# Nanobody variants against a bacterial maltose acetyltransferase domain-containing protein

Target, a maltose acetyltransferase domain-containing protein: MDRQSMLHSQKIYFCTDEELAKQQMQCLEILYDYNQTRPSEGEKRGEILQRLLGAVGDNCYLEPPLRANWGRHTYLGDNVYANFNLTLVDDTYIYIGNSVMIGPNVTIATAGHPIEPALCRE

Starting nanobody, numbered sequentially like the target: DVQLQASGGGSVQAGGSLRLSCVASQNIYSLVTIGWYRQVPGSQRERVALIAEAVIFYAGSVEGRFTISRDNAKNSIYLQMNNLKPEDSAVYYCRALDLDIYWGQGTQVTVSS

In silico complex, binder last:
């Protein structure tokens, strides 16, 4: 099956609702691990943050607990600090620049749908 | 898994230019971010430039001298490095984020005085 064999290399399509929910669940699993880190596990916490958010610059610290429905749609610059209970409703993109300090219990919420439909690979 | 192949490193005198290339094994539209890090012996890898959907990040030390770009048809990103300085000498790595972080093989950049 040469044509089907060629199609195994890489396919791009719009995600189904089930595939999108699976991707979101994977993000929430990473978030759970983030919030389970001990205060003494700063290096591990930082490594998880790099997987959780879309981009994280140098010297960023988000105090647990962190709340998000995705995480991967949020992008941080350098030197970003957030105190306890930052909530990111990042159904669309959230951009936080450099040298930003965020107090406790801040909610940053986007409204509406993502700018582009989610894409999946086979 | 995302596979990344970086190339274009080499030796150049200060003030010179180099262009790095990185080819991804999949369509780069599906990646959360893709970009370049560098590492000097004895130090951690540091961010140089990243492309996300609507945002490009540059390290302060390279802003204005380096330009990251992408060619979606070739599943590739590039780093144009102009006005190179000896402190830009490092191993440069291509990095992608999907659900996990994936690294390419490094390419050496050496800038002599």
């Amino acid at each position: 099956m040469d044509r089907q064999s060629m199609l195994h290399s890489q396919k791009i399509y719009f995600c189904t609702d089930e595939e999108l929910a699976k991707q979101q669940m994977q993000c929430l699993e990473i978030l759970y691990d983030y919030n389970q880190t001990r205060p003494s596990e700063g290096e591990k916490r930082g490594e998880i943050l790099q997987r959780l958010l879309g981009a994280v610059g140098d010297n960023c610290y988000l105090e647990p607990p962190l709340r998000a429905n995705w995480g991967r749609h949020t992008y941080l610059g350098d030197n970003v600090y957030a105190n306890f209970n930052l909530t990111l409703v990042d159904d669309t993109y959230i951009y936080i620049g450099n040298s930003v300090m965020i107090g406790p219990n801040v909610t940053i919420a986007t409204a509406g749908h993502p700018i582009e439909p989610a894409l999946c690979r086979e | 898994d995302v596979q990344l192949q970086a190339s274009g490193g080499g030796s150049v005198q200060a003030g010179g230019s180099l262009r790095l290339s990185c080819v991804a094994s999949q369509n780069i539209y599906s990646l959360v971010t893709i970009g370049w890090y560098r590492q000097v012996p004895g130090s951690q890898r540091e961010r140089v430039a990243l492309i996300a959907e609507a945002v490009i990040f540059y390290a302060g030390s390279v802003e204005g001298r380096f330009t990251i770009s992408r060619d979606n048809a070739k599943n590739s990103i590039y780093l144009q490095m102009n006005n190179l300085k000896p402190e830009d000498s490092a191993v440069y790595y291509c990095r992608a984020l999907d659900l996990d972080i994936y690294w390419g093989q490094g390419t050496q950049v050496t800038v002599s005085s």

All structures and binding outcomes are computational predictions, and none has been measured.

## 1. A52M and D98Y

A52M and D98Y are modelled together, and the verdict is a loss. In the starting binder, A52 in CDR2 rests against target Y75, and D98 in CDR3 forms a salt bridge with target R121. Methionine may crowd the first site, and tyrosine removes the charge at the second. The variant has no reliable pose, and the starting sequence remains the working design.

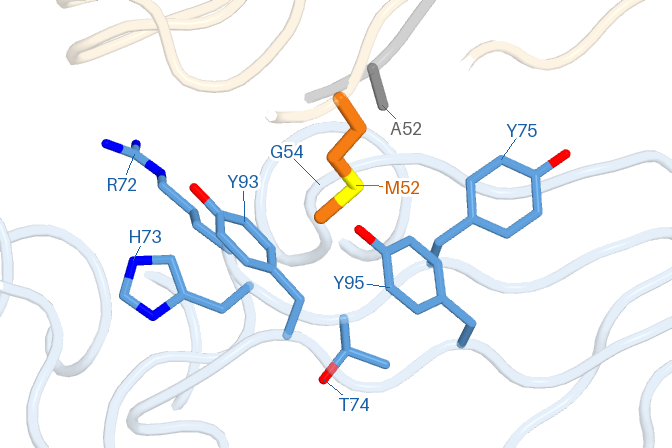
A52M near target G54, Y75 and Y93, with the old side chain in gray, the new one in orange and target residues in blue. These views use one predicted model apiece and draw its polar contacts as dashes; the description keeps to bonds found in a majority of the models.

## 2. S30Y and V32D

The binder with S30Y and V32D is predicted to underperform the working design. In CDR1, S30 hydrogen-bonds to target R121, while V32 lies against target G54 and R72. A bulky ring and a partly buried carboxylate could each disturb these close fits, but no dependable complex emerges to show how.

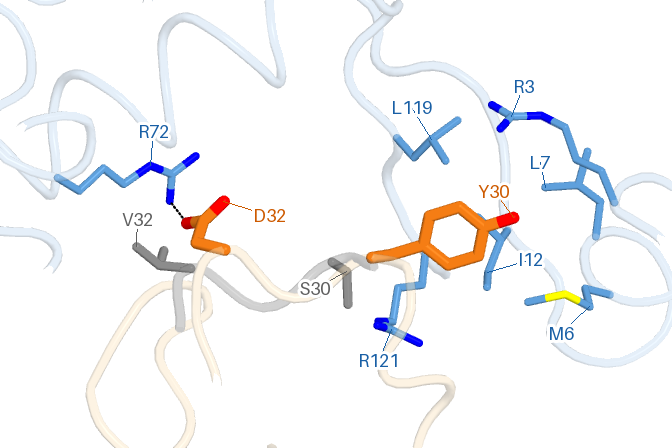
S30Y and V32D near target R72, L119 and R121.

## 3. L31F and F57Y

L31F with F57Y is expected to lower affinity. Binder L31 only grazes target R121, whereas F57 in CDR2 sits against target A55 and Y75. Both replacements add bulk, and tyrosine brings a hydroxyl to a largely nonpolar contact. The binder's placement becomes uncertain, and the pair is dropped.

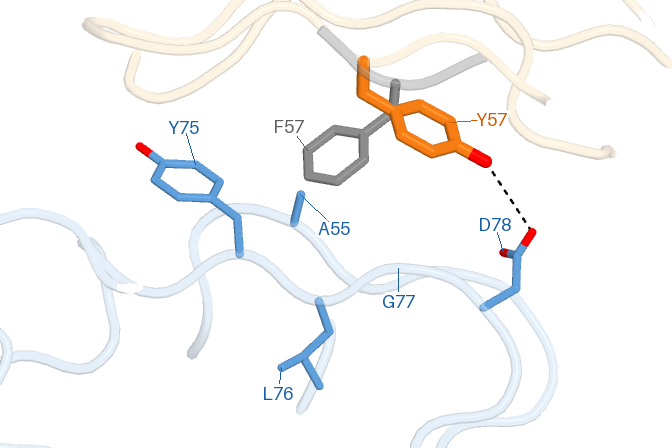
F57Y near target A55, Y75 and D78.

## 4. T33N and L99N

Introducing T33N and L99N is predicted to raise binding. In CDR1, N33 keeps the hydrogen bond that threonine makes to the backbone of target G54, though not its packing. In CDR3, L99 leans on target Q26, whereas N99 hydrogen-bonds to target R72 and, through its backbone, to R51. These polar bonds plausibly help, although neither replacement is tested alone.

Elsewhere, binder F57 gains contact with target L76, while binder Q26 and N27 lose their packing on target R121 and I12. This variant becomes the working design.

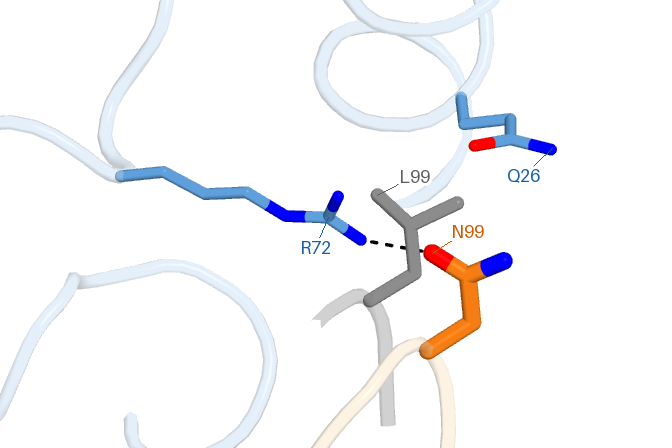
L99N beside target Q26 and R72.

## 5. L97N and N99L

Modelled binding after L97N and N99L is sharply reduced. Binder L97 now lies against target R51, and asparagine offers less nonpolar surface there. Restoring leucine at binder position 99 also removes the amide that can bond to target R72. No credible pose remains, and the working design stands.

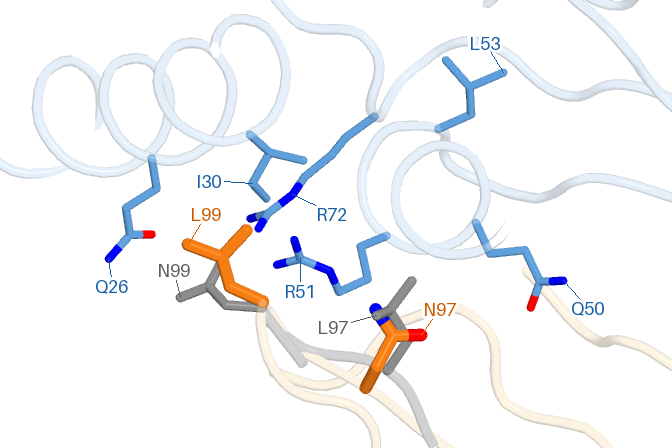
L97N and N99L laid onto the earlier design's pose, near target Q26, R51 and R72.

## 6. L97T and D98Q

Predicted engagement of the target by the L97T/D98Q variant wanes greatly, leaving no reliable pose. Threonine may be too short to reproduce the packing of binder L97 on target R51. Binder D98 now only brushes target R72, so its contacts say little about the effect of glutamine.

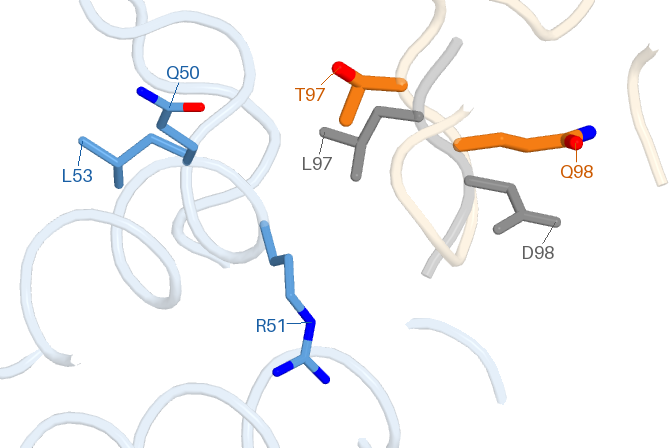
L97T and D98Q near target Q50, R51 and L53.

## 7. N33L and D98E

N33L and D98E are modelled next, and the verdict is a large loss. Leucine's side chain cannot replace the hydrogen bond from binder N33 to the backbone of target G54. Glutamate keeps the charge of binder D98 near target R72 but extends it farther. The complex is too uncertain to separate these effects.

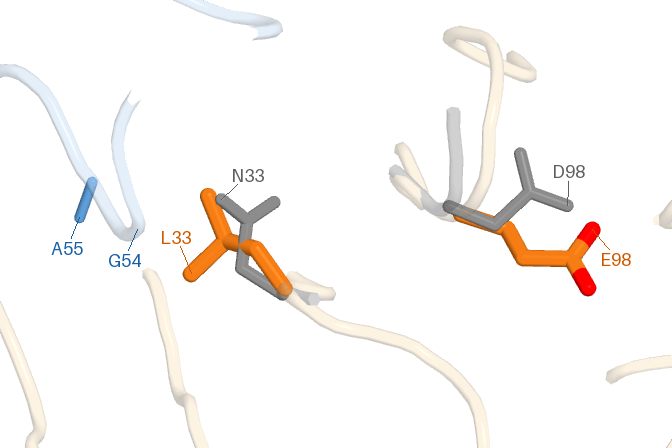
N33L and D98E laid onto the earlier design's pose, with target G54 and A55.

## 8. D98F and I101L

The binder with D98F and I101L is predicted to fall far short of the working design. Phenylalanine puts a large ring in place of a lightly engaged CDR3 aspartate. Leucine changes only the branching of binder I101, which rests on target R51. The first change is chemically more drastic, but without a trustworthy pose the cause is unresolved.

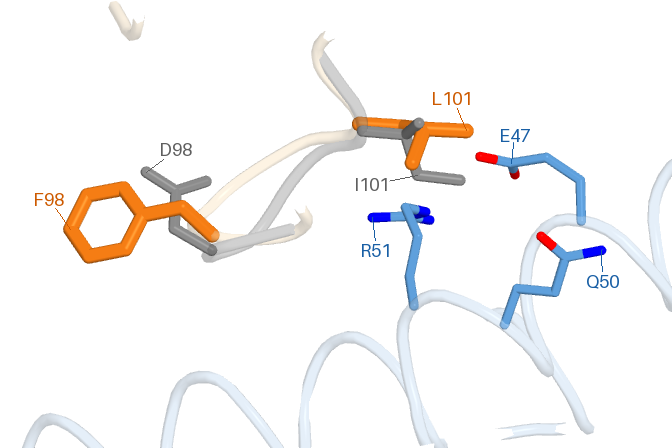
D98F and I101L laid onto the earlier design's pose, near target E47, Q50 and R51.

## 9. A52G and D100N

A52G with D100N is expected to lower affinity substantially. Glycine removes the methyl group that binder A52 sets against target Y75, and asparagine neutralizes the salt bridge from binder D100 to target R51. Either loss could explain why the variant finds no settled position.

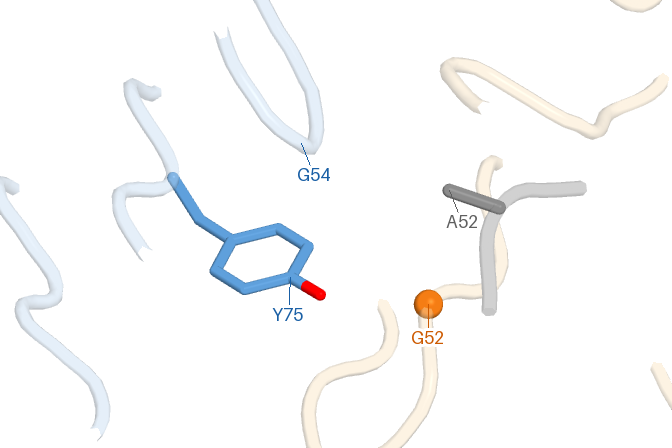
A52G near target G54 and Y75.

## 10. R95H and L97N

Introducing R95H and L97N is predicted to lower binding markedly. Binder R95 hydrogen-bonds to target Q50, but the shorter histidine holds no consistent contact. N97 trades leucine's packing on target R51 for a hydrogen bond to the Q50 backbone, and binder S30 gains one to target R121. The new bonds apparently do not compensate, so the working design is kept.

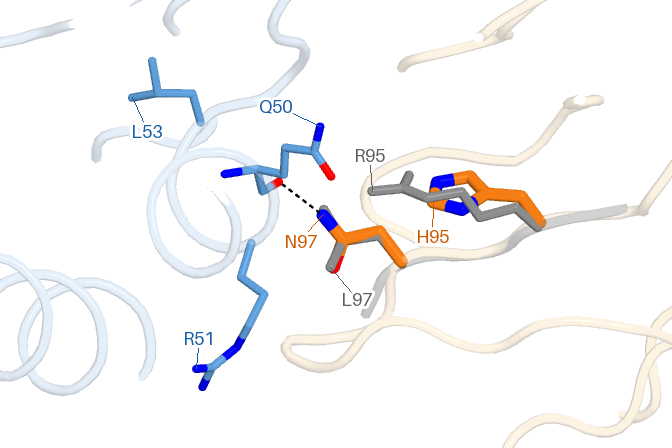
R95H and L97N near target Q50, R51 and L53, with the old binder laid onto the new pose.

## 11. V55L and F57Y

Modelled binding after V55L and F57Y is reduced. In CDR2, L55 meets target Y75 and Y95 as valine does. Y57, however, gives up phenylalanine's packing on target A55 and L76 and only skims D78. Binder I101 gains contact with target Q50, but binder V32 leaves target G54, and framework R47 loses its salt bridge to target D78. The added hydroxyl may disturb this region, though its effect is not isolated.

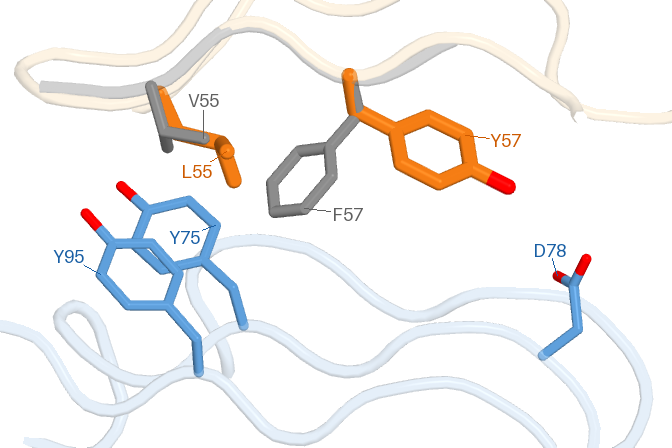
V55L and F57Y near target Y75, D78 and Y95, with the old binder laid onto the new pose.

## 12. L50Q and D98E

Predicted engagement by the L50Q/D98E variant wanes steeply, and no convincing complex forms. Binder L50 in CDR2 and D98 make only marginal contact with target A55 and R72, respectively, so the contacts do not explain the result. These residues might instead support the binder's loop shapes.

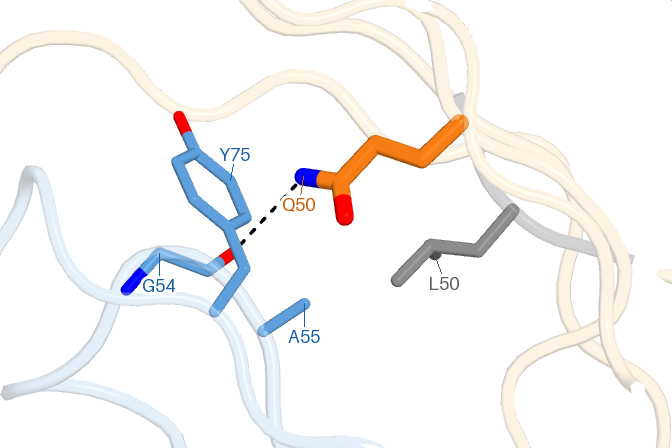
L50Q near target G54, A55 and Y75.

## 13. N33S and E53Y

Modelling N33S with E53Y returns a verdict of heavy loss. Serine may be too short to maintain the bond from binder N33 to target G54. Binder E53 in CDR2 both hydrogen-bonds to and lies against target Y93, an arrangement a rigid ring may not reproduce. The variant cannot be placed reliably.

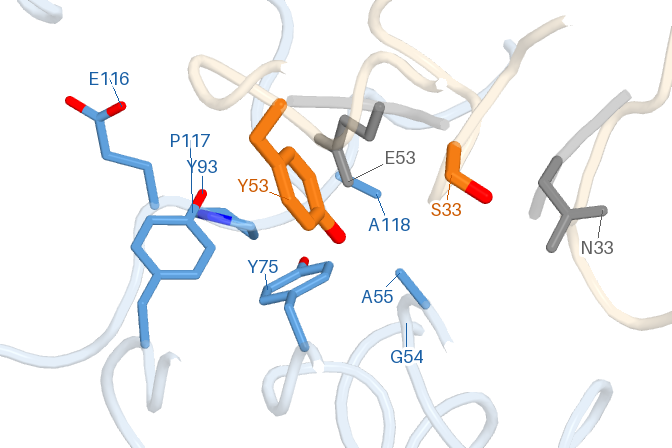
N33S and E53Y near target G54, Y93 and E116.

## 14. V32T and F57N

The binder with V32T and F57N is predicted to underperform the working design by a wide margin, with no dependable pose. Binder V32 contacts target G54 and R72, and binder F57 covers target A55 and L76. Both replacements put polar groups into these packing contacts, where they may lack bonding partners.

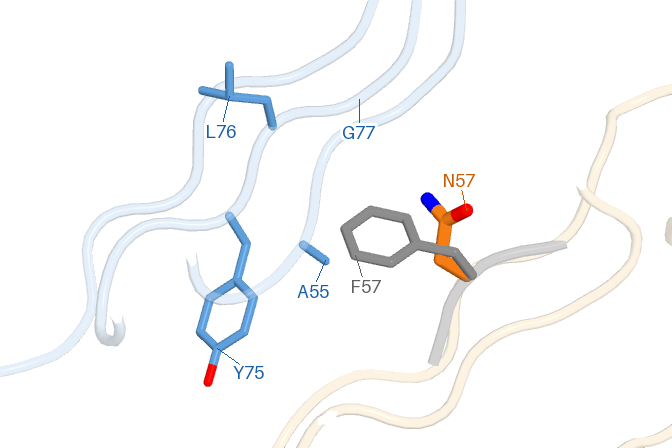
F57N laid onto the earlier design's pose, near target A55, Y75 and L76.

## 15. V55F and N99Q

V55F with N99Q is expected to weaken affinity greatly. Phenylalanine may be too large where binder V55 meets target Y75 and Y95. Glutamine retains the amide of binder N99, but its extra carbon could misalign the bond to target R72. No reliable pose is available to check either idea.

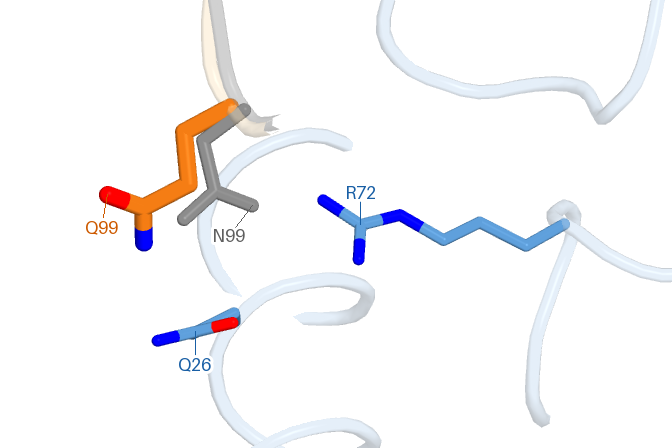
N99Q beside target Q26 and R72.

## 16. N33D and N99V

Introducing N33D and N99V is predicted to lower binding sharply and leaves the pose undefined. Aspartate cannot ordinarily donate a hydrogen bond, which may matter at the backbone of target G54. Valine has no polar group to offer target R72. The working design keeps both asparagines.

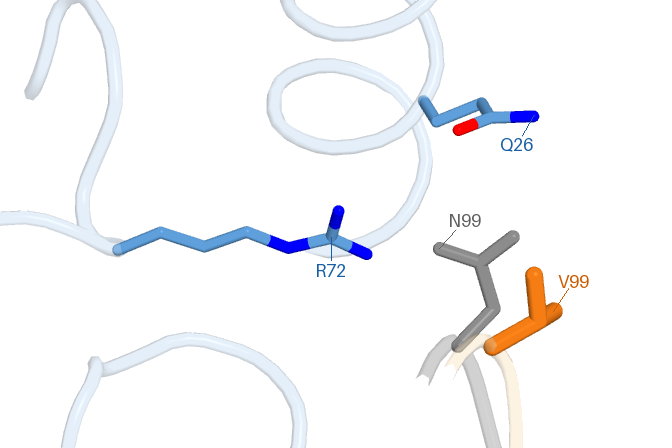
N99V laid onto the earlier design's pose, beside target Q26 and R72.

## 17. F57M and I101L

Modelled binding after F57M and I101L is greatly improved. Where binder F57 presses on target A55 and L76, M57 lightly touches A55, V56, G57, L76 and G77. L101 preserves isoleucine's contact with target R51. Framework R47 gains a salt bridge to target D58, and binder N99 now packs against target Q26.

Flexible, nonpolar methionine may follow this surface better than a ring or a short amide, but the gain belongs to the pair. Because I101L is tolerated here, D98F becomes the likelier problem in variant 8. Both replacements enter the working design.

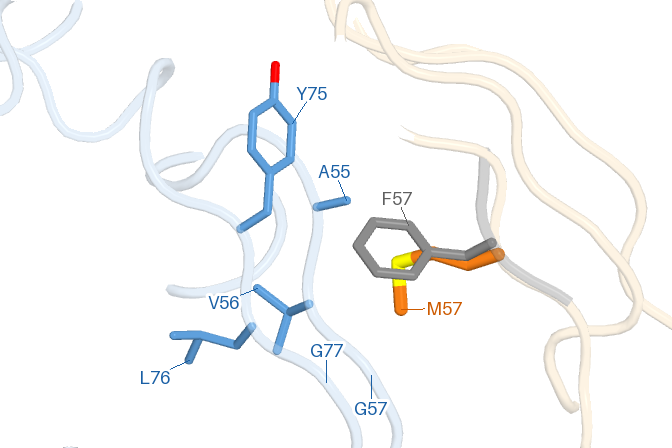
F57M near target A55, V56, G57, L76 and G77.

## 18. V55A and L97Y

Predicted engagement by the V55A/L97Y variant wanes severely. Alanine shrinks the surface that binder V55 presents to target Y75 and Y95, while tyrosine may overfill the site of binder L97 against target R51. No credible complex results, and neither replacement is kept.

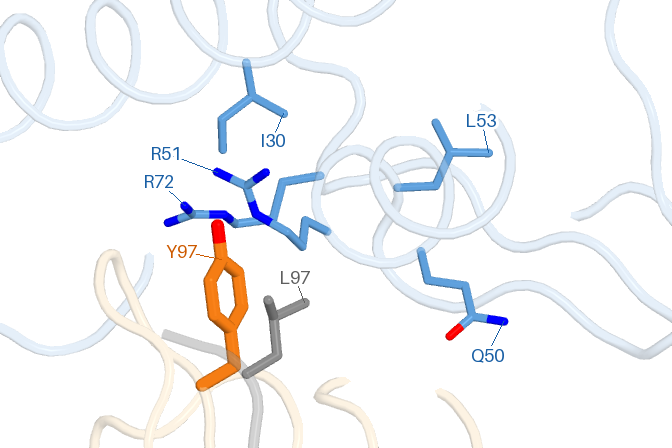
L97Y near target Q50, R51 and R72.

## The resulting design

The best design is variant 17, carrying T33N, F57M, L99N and I101L. It is predicted to bind far better than the starting nanobody, with moderate confidence in its interface.

Its sequence: DVQLQASGGGSVQAGGSLRLSCVASQNIYSLVNIGWYRQVPGSQRERVALIAEAVIMYAGSVEGRFTISRDNAKNSIYLQMNNLKPEDSAVYYCRALDNDLYWGQGTQVTVSS

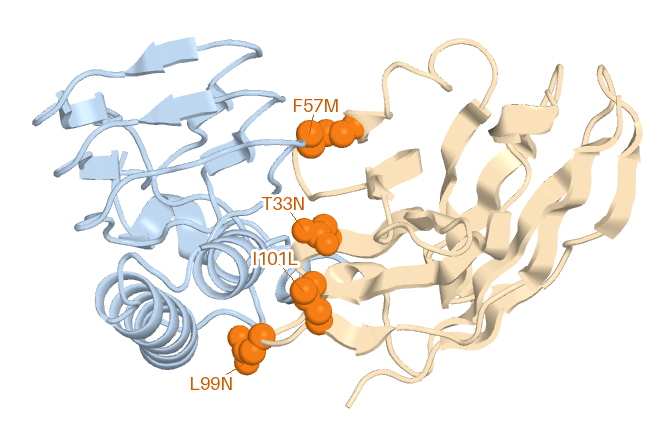
The final complex, with the target in pale blue, the binder in pale orange and side chains that differ from the start as orange spheres.

## What the predictions favor

Against the target's helical residues, the predictions favor a CDR3 that surrounds R51, with leucines at binder positions 97 and 101 and a salt bridge from D100. Binder R95 reaches target Q50, and the short amide of N99 hydrogen-bonds to target Q26 and R72. In CDR1, V32 and N33 supply packing and a hydrogen bond at target G54.

Target Y75, Y93 and Y95 are best met by the compact CDR2 residues A52, A54 and V55, with E53 bonding to Y93. Flexible, nonpolar M57 suits the neighboring surface, and framework R47 pairs with target D58 and D78.

The predictions discourage new aromatic rings, polar replacements at binder positions 32, 57 and 97, and loss of either asparagine or the D100 charge. Every variant altering D98 also fares worse, although its contact becomes marginal. Since all replacements come in pairs, these preferences for individual positions remain inferences.